The target was Mut7-C ubiquitin from Thermoflexus.

Target sequence: MIEIHLYGDLRRYIGQEDPRQDAVALLPYRPGTTVAEALRDLGVPLEEARHIFINGLYDPEGMRRALREGDRIGVFPQNMTMPHIRLFAPRATREG

Starting nanobody, numbered sequentially rather than by an antibody scheme: EVQLVESGGGLVQAGGSLRLSCVASGITSSTYLMAWYRQPPGNERDWVATIGPKGTTYADSVKGRFTVSRDNAKNTLYLQMNSLEPEDTATYYCWDYFRAIWGQGTLVTVSS

Backbone model:
């Protein structure tokens, strides 16, 4: 099972507009599915999704990343500014 | 206990139509984000369509032939399948994105 957590204006695509509640959709895991494909299936326009976090870590290539069973994906909108985002990236990405 | 029950499957000739139903029992009217999946014989479950608060999305293979609709008063999700092809043969399942539950499935067989 995959968790898709939507932030900011993206929350409207799963109908969770109460700011006190998390906006989470639970997807069945399918081998070979990417983050982008999961968002498309869910009805989230990809042009509105800017930043992808995988299991709490920022991934600058997250849209193309293959999902794994149990993944928790955070999706942030294009209109949300996130300075210092690379401080949360995986160690190899941060050093590169 | 929360359950999803699919129905409406059967044998149909190519070019025919069927309407599937998915009834949610033990739930209030909070089924805003749901999907249809299908599993062809010997294959994985494939996504078919999603209905959510901003509309519906469809797999490319079914666009223009399948339509998802919803009756909130009956807690029922529908899949209208037109212009059926033998490749549409599968067990069809509904999925609840918030509760992470499947129905038991309903078999659709499209003969040529």
């Amino acid at each position: 099972m995959i968790e898709i957590h939507l932030y900011g204006d993206l929350r409207r695509y799963i109908g969770q507009e109460d700011p006190r509640q998390d906006a989470v959709a639970l997807l069945p895991y399918r081998p070979g599915t990417t983050v982008a494909e999961a968002l498309r299936d869910l009805g989230v326009p990809l042009e509105e999704a800017r930043h992808i976090f995988i299991n709490g870590l920022y991934d600058p290539e997250g849209m193309r990343r293959a999902l794994r069973e149990g993944d928790r994906i955070g999706v942030f909108p294009q209109n949300m500014t996130m300075p210092h985002i690379r401080l949360f990236a995986p160690r190899a990405t941060r050093e590169g | 206990e929360v359950q999803l029950v699919e129905s409406g499957g059967g044998l149909v000739q190519a070019g025919g139509s069927l309407r599937l139903s998915c009834v949610a029992s033990g739930i209030t009217s909070s089924t805003y984000l749901m999907a249809w999946y299908r599993q062809p014989p010997g294959n994985e479950r494939d996504w078919v369509a999603t209905i959510g608060p901003k509309g519906t999305t469809y797999a490319d293979s079914v666009k223009g032939r399948f339509t998802v609709s919803r009756d909130n008063a009956k807690n029922t999700l529908y899949l209208q399948m037109n212009s059926l092809e033998p490749e549409d043969t599968a067990t069809y399942y509904c999925w609840d994105y918030f509760r992470a539950i499947w129905g038991q499935g309903t078999l659709v067989t499209v003969s040529s």

All structures and binding changes described here were computed predictions, not measurements.

In the first trial, the predicted effect of changing binder Ala100 to Gly was better target engagement than in the starting design. Alanine at this CDR3 position had rested against target Met1 and Leu26, whereas glycine only grazed them. Removing the methyl group may have relieved crowding or let the loop backbone settle more comfortably. Gly100 was carried forward.

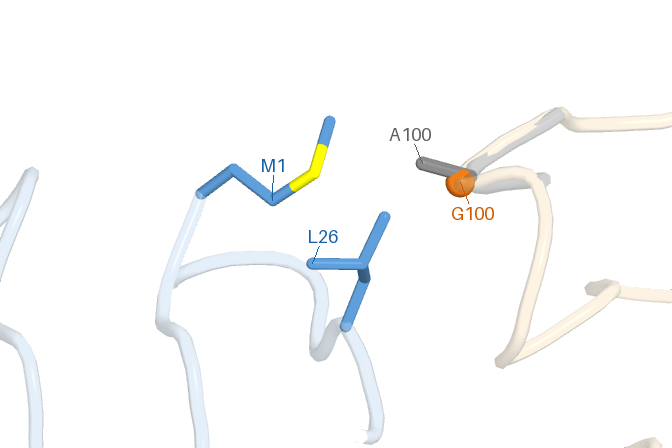
Binder Ala100 to Gly beside target Met1 and Leu26, with the old side chain in gray, the new residue in orange and the target's residues in blue. These views use one predicted model apiece and draw its polar contacts as dashes; a bond that most other predictions lack is treated as absent in the text.

When the binder also carried Thr56 to Ile and Phe98 to Arg, its predicted affinity rose. Position 56 in CDR2 had no lasting target contact before or after. In CDR3, Phe98 had leaned on target Ile14, while arginine only brushed Ile14, Gln16 and Leu26. Elsewhere, binder Trp95 reached target Met1, and binder Tyr97 gained a hydrogen bond to the backbone of target Asp41. The loop may have seated better, but neither replacement could be credited alone. Both joined Gly100 in the best design so far.

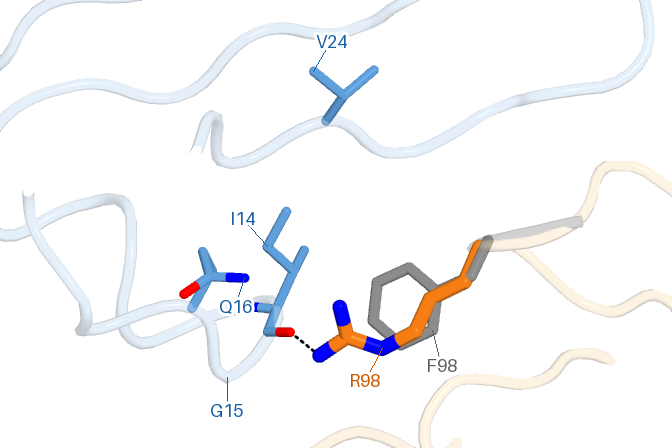
Binder Phe98 to Arg near target Ile14, Gly15, Gln16 and Val24.

The Thr50 to Tyr variant looked, as modelled, like a worse binder than the best design so far. In CDR2, threonine had hydrogen-bonded to the backbone of target Asp41 and touched Leu42. Tyrosine lay against both but bonded to the backbone of target Tyr13 instead, and binder Trp47 and Tyr97 lost their bonds to the Asp41 backbone. The ring probably disturbed a site suited to a small polar side chain, and Thr50 stayed.

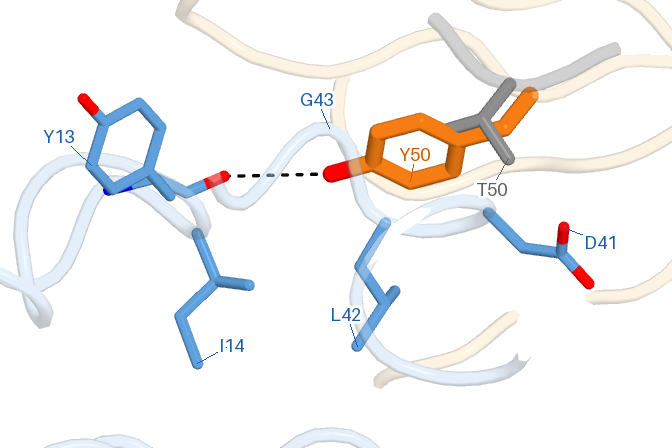
Binder Thr50 to Tyr among target Tyr13, Ile14, Asp41, Leu42 and Gly43.

Binder Arg98 to Tyr was predicted to be a wash. Where arginine had made only glancing contact, tyrosine settled against target Ile14 and hydrogen-bonded to its backbone. Binder Tyr97 meanwhile lost its bond to target Asp41. The changes may have offset each other, or both may have mattered little. Arg98 was kept.

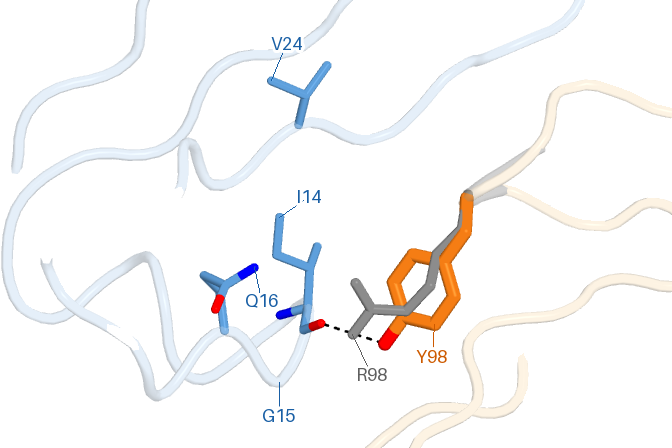
Binder Arg98 to Tyr near target Ile14, Gly15, Gln16 and Val24.

Changing binder Tyr97 to Phe made no appreciable difference to predicted complex formation. Phenylalanine preserved the main-chain hydrogen bond with target Leu26 and the nonpolar contact with Leu27 and Leu42. The bond to target Asp41 went with the hydroxyl, though binder Tyr37 gained one to that residue, and binder Trp95 left target Met1. The ring therefore seemed more important than its hydroxyl. Tyr97 remained.

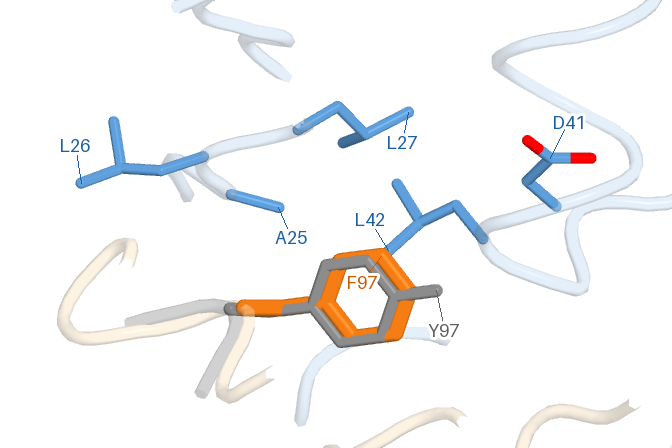
Binder Tyr97 to Phe beside target Leu26, Leu27, Asp41 and Leu42.

The binder was next altered by Lys54 to Glu and Arg98 to Phe. Its predicted grip loosened greatly, and it could not be placed reliably on the target. Lys54 in CDR2 had lain against target Arg12 and Tyr13, so reversing its charge might have been expected to relieve repulsion from the arginine. Because earlier designs had tolerated Phe98, suspicion fell on Glu54, but the trial did not isolate it. Neither replacement was kept.

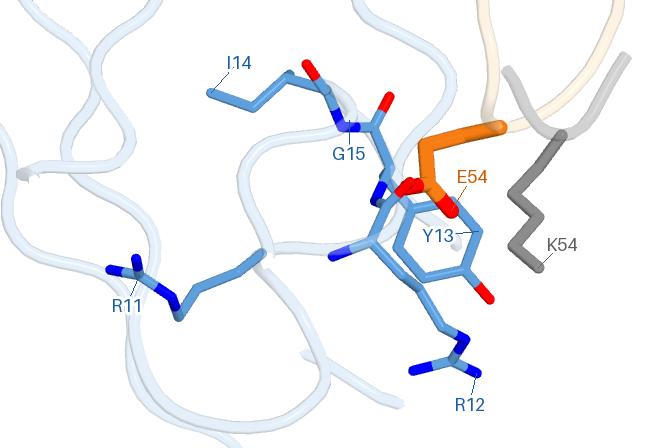
Binder Lys54 to Glu, laid onto the earlier design's pose, near target Arg11, Arg12 and Tyr13.

The computed effect of binder Thr50 to Gln was much poorer target engagement than in the best design so far. Glutamine still hydrogen-bonded to the backbone of target Asp41, but binder Trp47 and Tyr97 no longer did. In CDR1, Thr31 gained a hydrogen bond to target Glu17, and binder Tyr32 met target Ile14 and Gly15. The longer side chain may have shifted the binder into a poorer fit despite these new contacts. It was discarded.

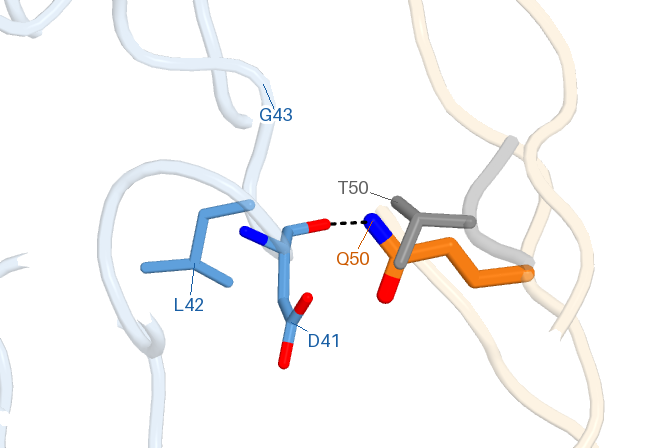
Binder Thr50 to Gln beside target Asp41, Leu42 and Gly43.

When the binder carried Arg99 to Ser, its expected affinity fell. Both side chains at this CDR3 position only skimmed target Leu26, so direct contacts did not explain the result. Binder Trp95 lost touch with target Met1, but that had also happened without penalty in the Phe97 variant. Arg99 was retained.

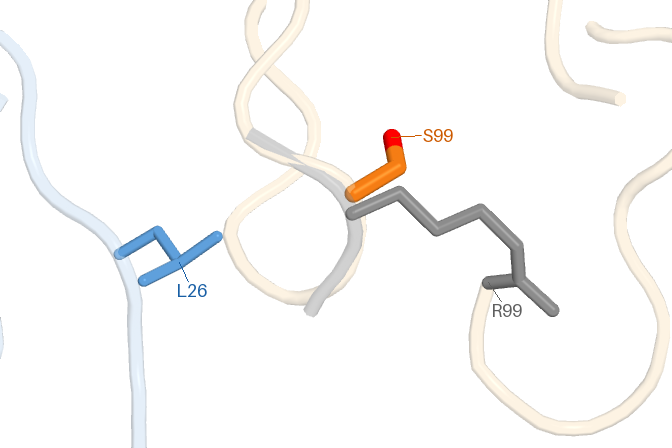
Binder Arg99 to Ser next to target Leu26.

The Thr50 to Lys variant looked in the prediction like a far worse binder than the best design so far. Lysine stayed against target Leu42 and hydrogen-bonded to its backbone instead of that of Asp41. Binder Trp47 and Tyr97 again lost their bonds to target Asp41, and binder Trp95 parted from target Met1. A long, charged side chain seemed hard to accommodate here even with an aspartate nearby, and threonine stayed.

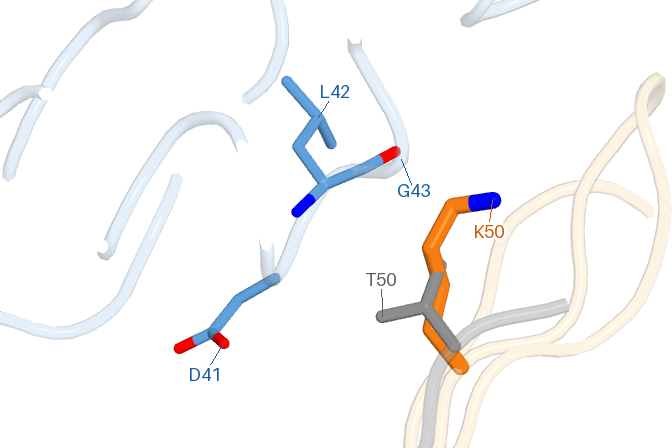
Binder Thr50 to Lys beside target Asp41, Leu42 and Gly43.

Binder Thr50 to Ile with Arg98 to Leu was predicted to be a large setback. Leu98 rested on target Ile14. Ile50 touched target Asp41 but, lacking a hydroxyl, made no bond to its backbone. Binder Trp47 and Tyr97 lost their bonds to that backbone too, and binder Pro53 left target Tyr13. A different bond from Trp47 to Asp41 and a contact between binder Asp46 and target Arg30 did not compensate. The pattern pointed to position 50, although Leu98 could have contributed, and both were dropped.

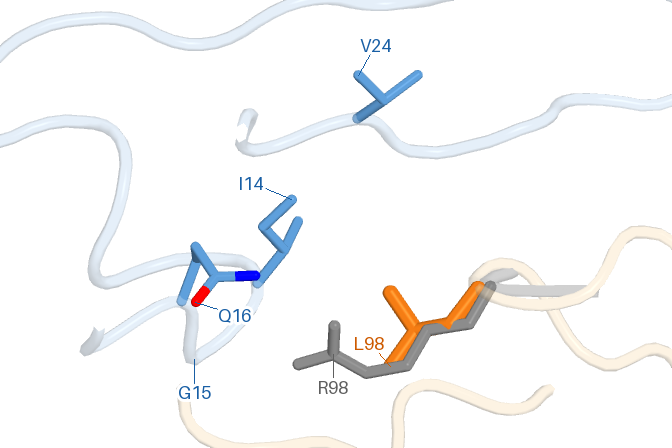
Binder Arg98 to Leu near target Ile14, Gly15, Gln16 and Val24.

For binder Thr57 to Ile together with Tyr97 to Arg, the consequence for modelled complex formation was a large loss. Thr57 in CDR2 had hardly reached target Arg40 and Gly43, while isoleucine sat against Gly43. Arg97 reproduced tyrosine's contacts with target Leu26, Leu27, Asp41 and Leu42, although binder Trp95 lost target Met1. The contacts thus explained little. Placing a charge among leucines may have been costly, but the replacements were not separated, and neither was kept.

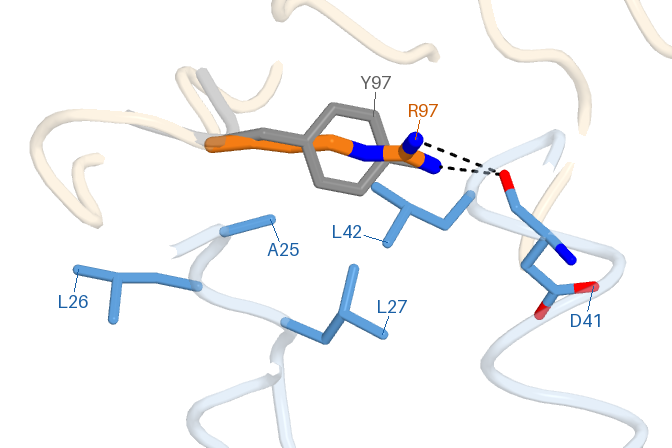
Binder Tyr97 to Arg beside target Leu26, Leu27, Asp41 and Leu42.

The binder was altered by Tyr97 to Met and Gly100 to Ala, and its computed grip loosened. Methionine kept the main-chain bond with target Leu26 and the contact with Leu27 and Leu42, but not the bond to Asp41. Ala100 pressed on target Leu26 again, and binder Trp95 lost target Met1. Undoing the earlier glycine gain could have accounted for the decline, so methionine's own effect remained unclear. The pair was set aside.

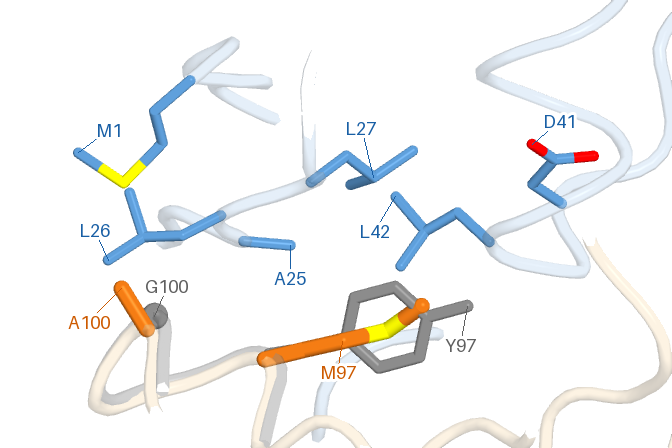
Binder Tyr97 to Met and Gly100 to Ala with target Met1, Leu26, Leu27, Asp41 and Leu42.

The predicted effect of binder Tyr97 to Glu was sharply reduced target engagement, and no dependable bound arrangement emerged. Tyrosine had laid its ring against target Leu27 and Leu42. Glutamate would have brought a negative charge to that greasy patch, close to target Asp41, which plausibly explained why it fared so much worse than phenylalanine. Tyr97 stayed.

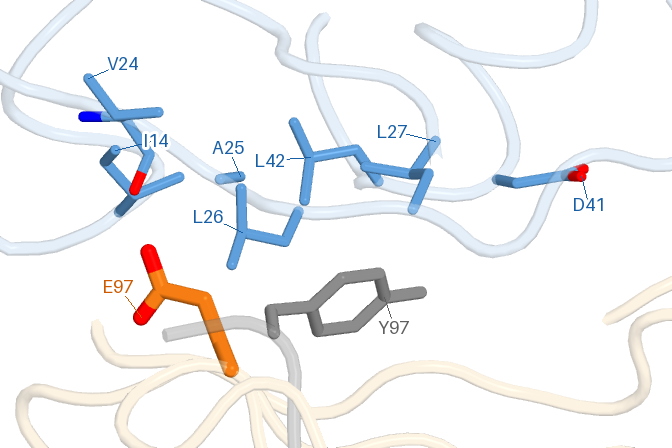
Binder Tyr97 to Glu, laid onto the earlier design's pose, near target Leu26, Leu27, Asp41 and Leu42.

When the binder carried Leu33 to Ser and Tyr97 to Arg, its predicted affinity fell below that of the best design so far. In CDR1, Ser33 kept leucine's contact with target Ile14 and added a main-chain hydrogen bond to it. Binder Thr31 bonded to target Glu17, and binder Tyr32 met target Ile14 and Gly15. Arg97 held on to target Leu26 and Leu42 but lost Leu27 and Asp41. The added contacts apparently did not make up for trading away nonpolar side chains, though blame could not be divided. Neither replacement was adopted.

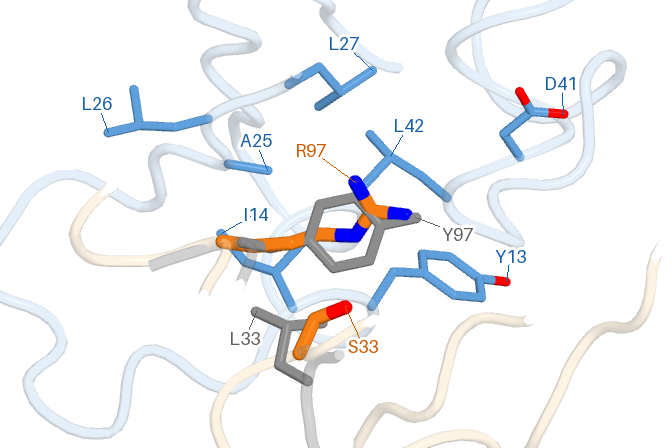
Binder Leu33 to Ser and Tyr97 to Arg with target Tyr13, Ile14, Leu26, Leu27, Asp41 and Leu42.

The Pro53 to Leu variant looked, as modelled, like a weaker binder. Proline in CDR2 had fitted against target Tyr13, Ile14 and Gly15, and leucine lost the contact with Tyr13. The compact ring may have matched this stretch better while also holding the loop in shape. Pro53 was kept.

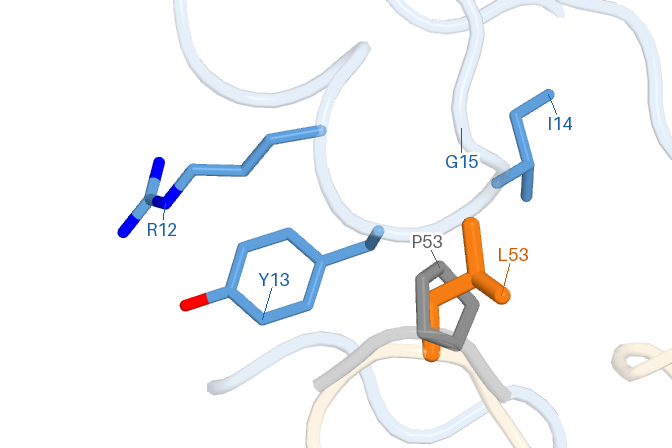
Binder Pro53 to Leu along target Arg12, Tyr13, Ile14 and Gly15.

Binder Arg98 to Lys was likely a wash, according to the prediction. Lysine kept the positive charge and a faint contact with target Leu26, while giving up arginine's light touch on Ile14 and Gln16. Together with the tyrosine result, this suggested that position 98 did not depend on a specific contact. The best design so far was unchanged.

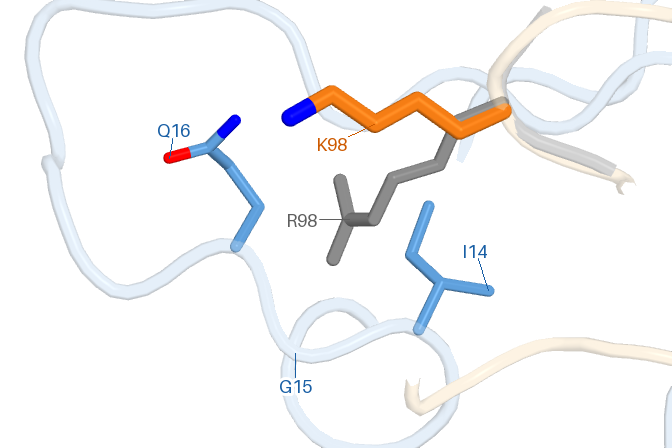
Binder Arg98 to Lys near target Ile14, Gly15 and Gln16.

For binder Leu33 to Val, the computed consequence for complex formation was a loss. Valine still touched target Ile14, as leucine had, but binder Pro53 came away from target Gly15. The shorter, beta-branched side chain may have filled the space less well and altered how the neighboring loop sat. Leu33 was retained.

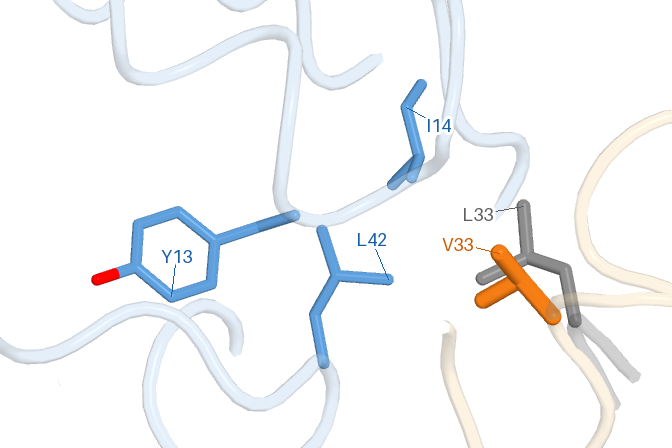
Binder Leu33 to Val beside target Tyr13, Ile14 and Leu42.

The binder was altered by Trp95 to Ile and Gly100 to Pro. Its predicted grip loosened greatly, leaving no trustworthy model of the complex. Trp95 in CDR3 had spanned target Met1, Leu26, Leu27 and Pro28 and hydrogen-bonded to the Leu26 backbone, while Gly100 had only grazed the target. Isoleucine lacked the broad indole ring, and proline would have constrained a position where glycine had helped. Either could have been responsible, and both were rejected.

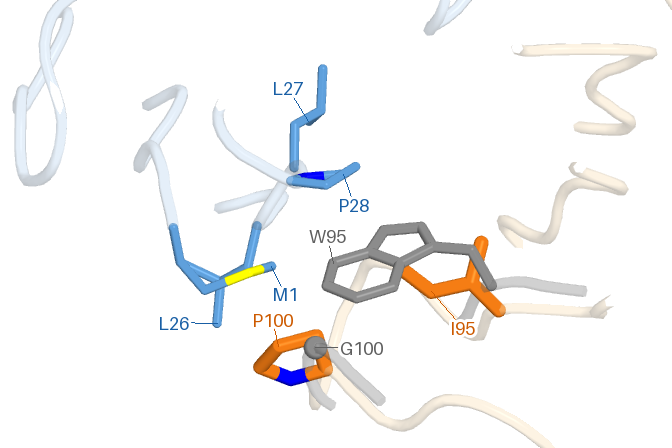
Binder Trp95 to Ile and Gly100 to Pro with target Met1, Leu26, Leu27 and Pro28.

The best design overall came from the second trial. It carried Thr56 to Ile, Phe98 to Arg and Ala100 to Gly, had a confidently modelled interface, and was predicted to bind better than the starting nanobody.

Final sequence: EVQLVESGGGLVQAGGSLRLSCVASGITSSTYLMAWYRQPPGNERDWVATIGPKGITYADSVKGRFTVSRDNAKNTLYLQMNSLEPEDTATYYCWDYRRGIWGQGTLVTVSS

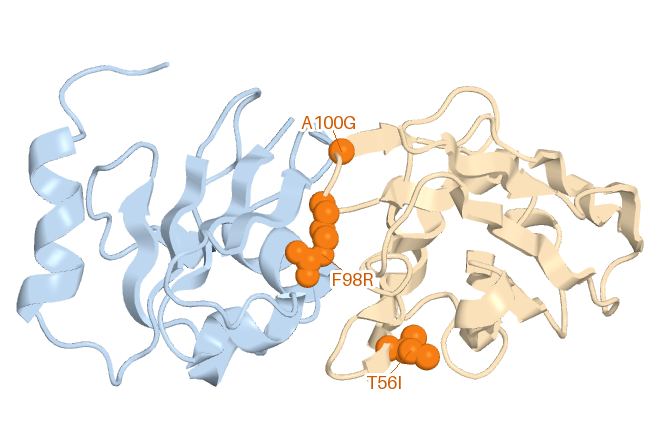
The whole final complex, with the target in pale blue, the binder in pale orange and the side chains that differ from the start as orange spheres.

Overall, the predictions favored a binder that covered the target's nonpolar surface with aromatic CDR3 residues: Trp95 across target Met1 and Leu26 through Pro28, and tyrosine or phenylalanine at 97 against target Leu27 and Leu42. They favored small, hydroxyl-bearing Thr50, which bonded alongside binder Trp47 to the backbone of target Asp41. Leu33 and Pro53 suited the surface around target Ile14. At the edge of the interface, the binder did better with Arg99 and Gly100, while position 98 accepted arginine, lysine or tyrosine. Framework residues also took part but were never varied: Tyr37 and Trp102 lay against target Pro28, and binder Tyr37, Arg45 and Asp46 met target Arg30, the last through a salt bridge.

The predictions disfavored every larger side chain tried at binder position 50, every variant with a charge at 97, valine at 33 and leucine at 53. They also argued for keeping Lys54 and Trp95, though each was replaced only as part of a pair. New hydrogen bonds around the periphery were no sign of a better design when the central fit was disturbed.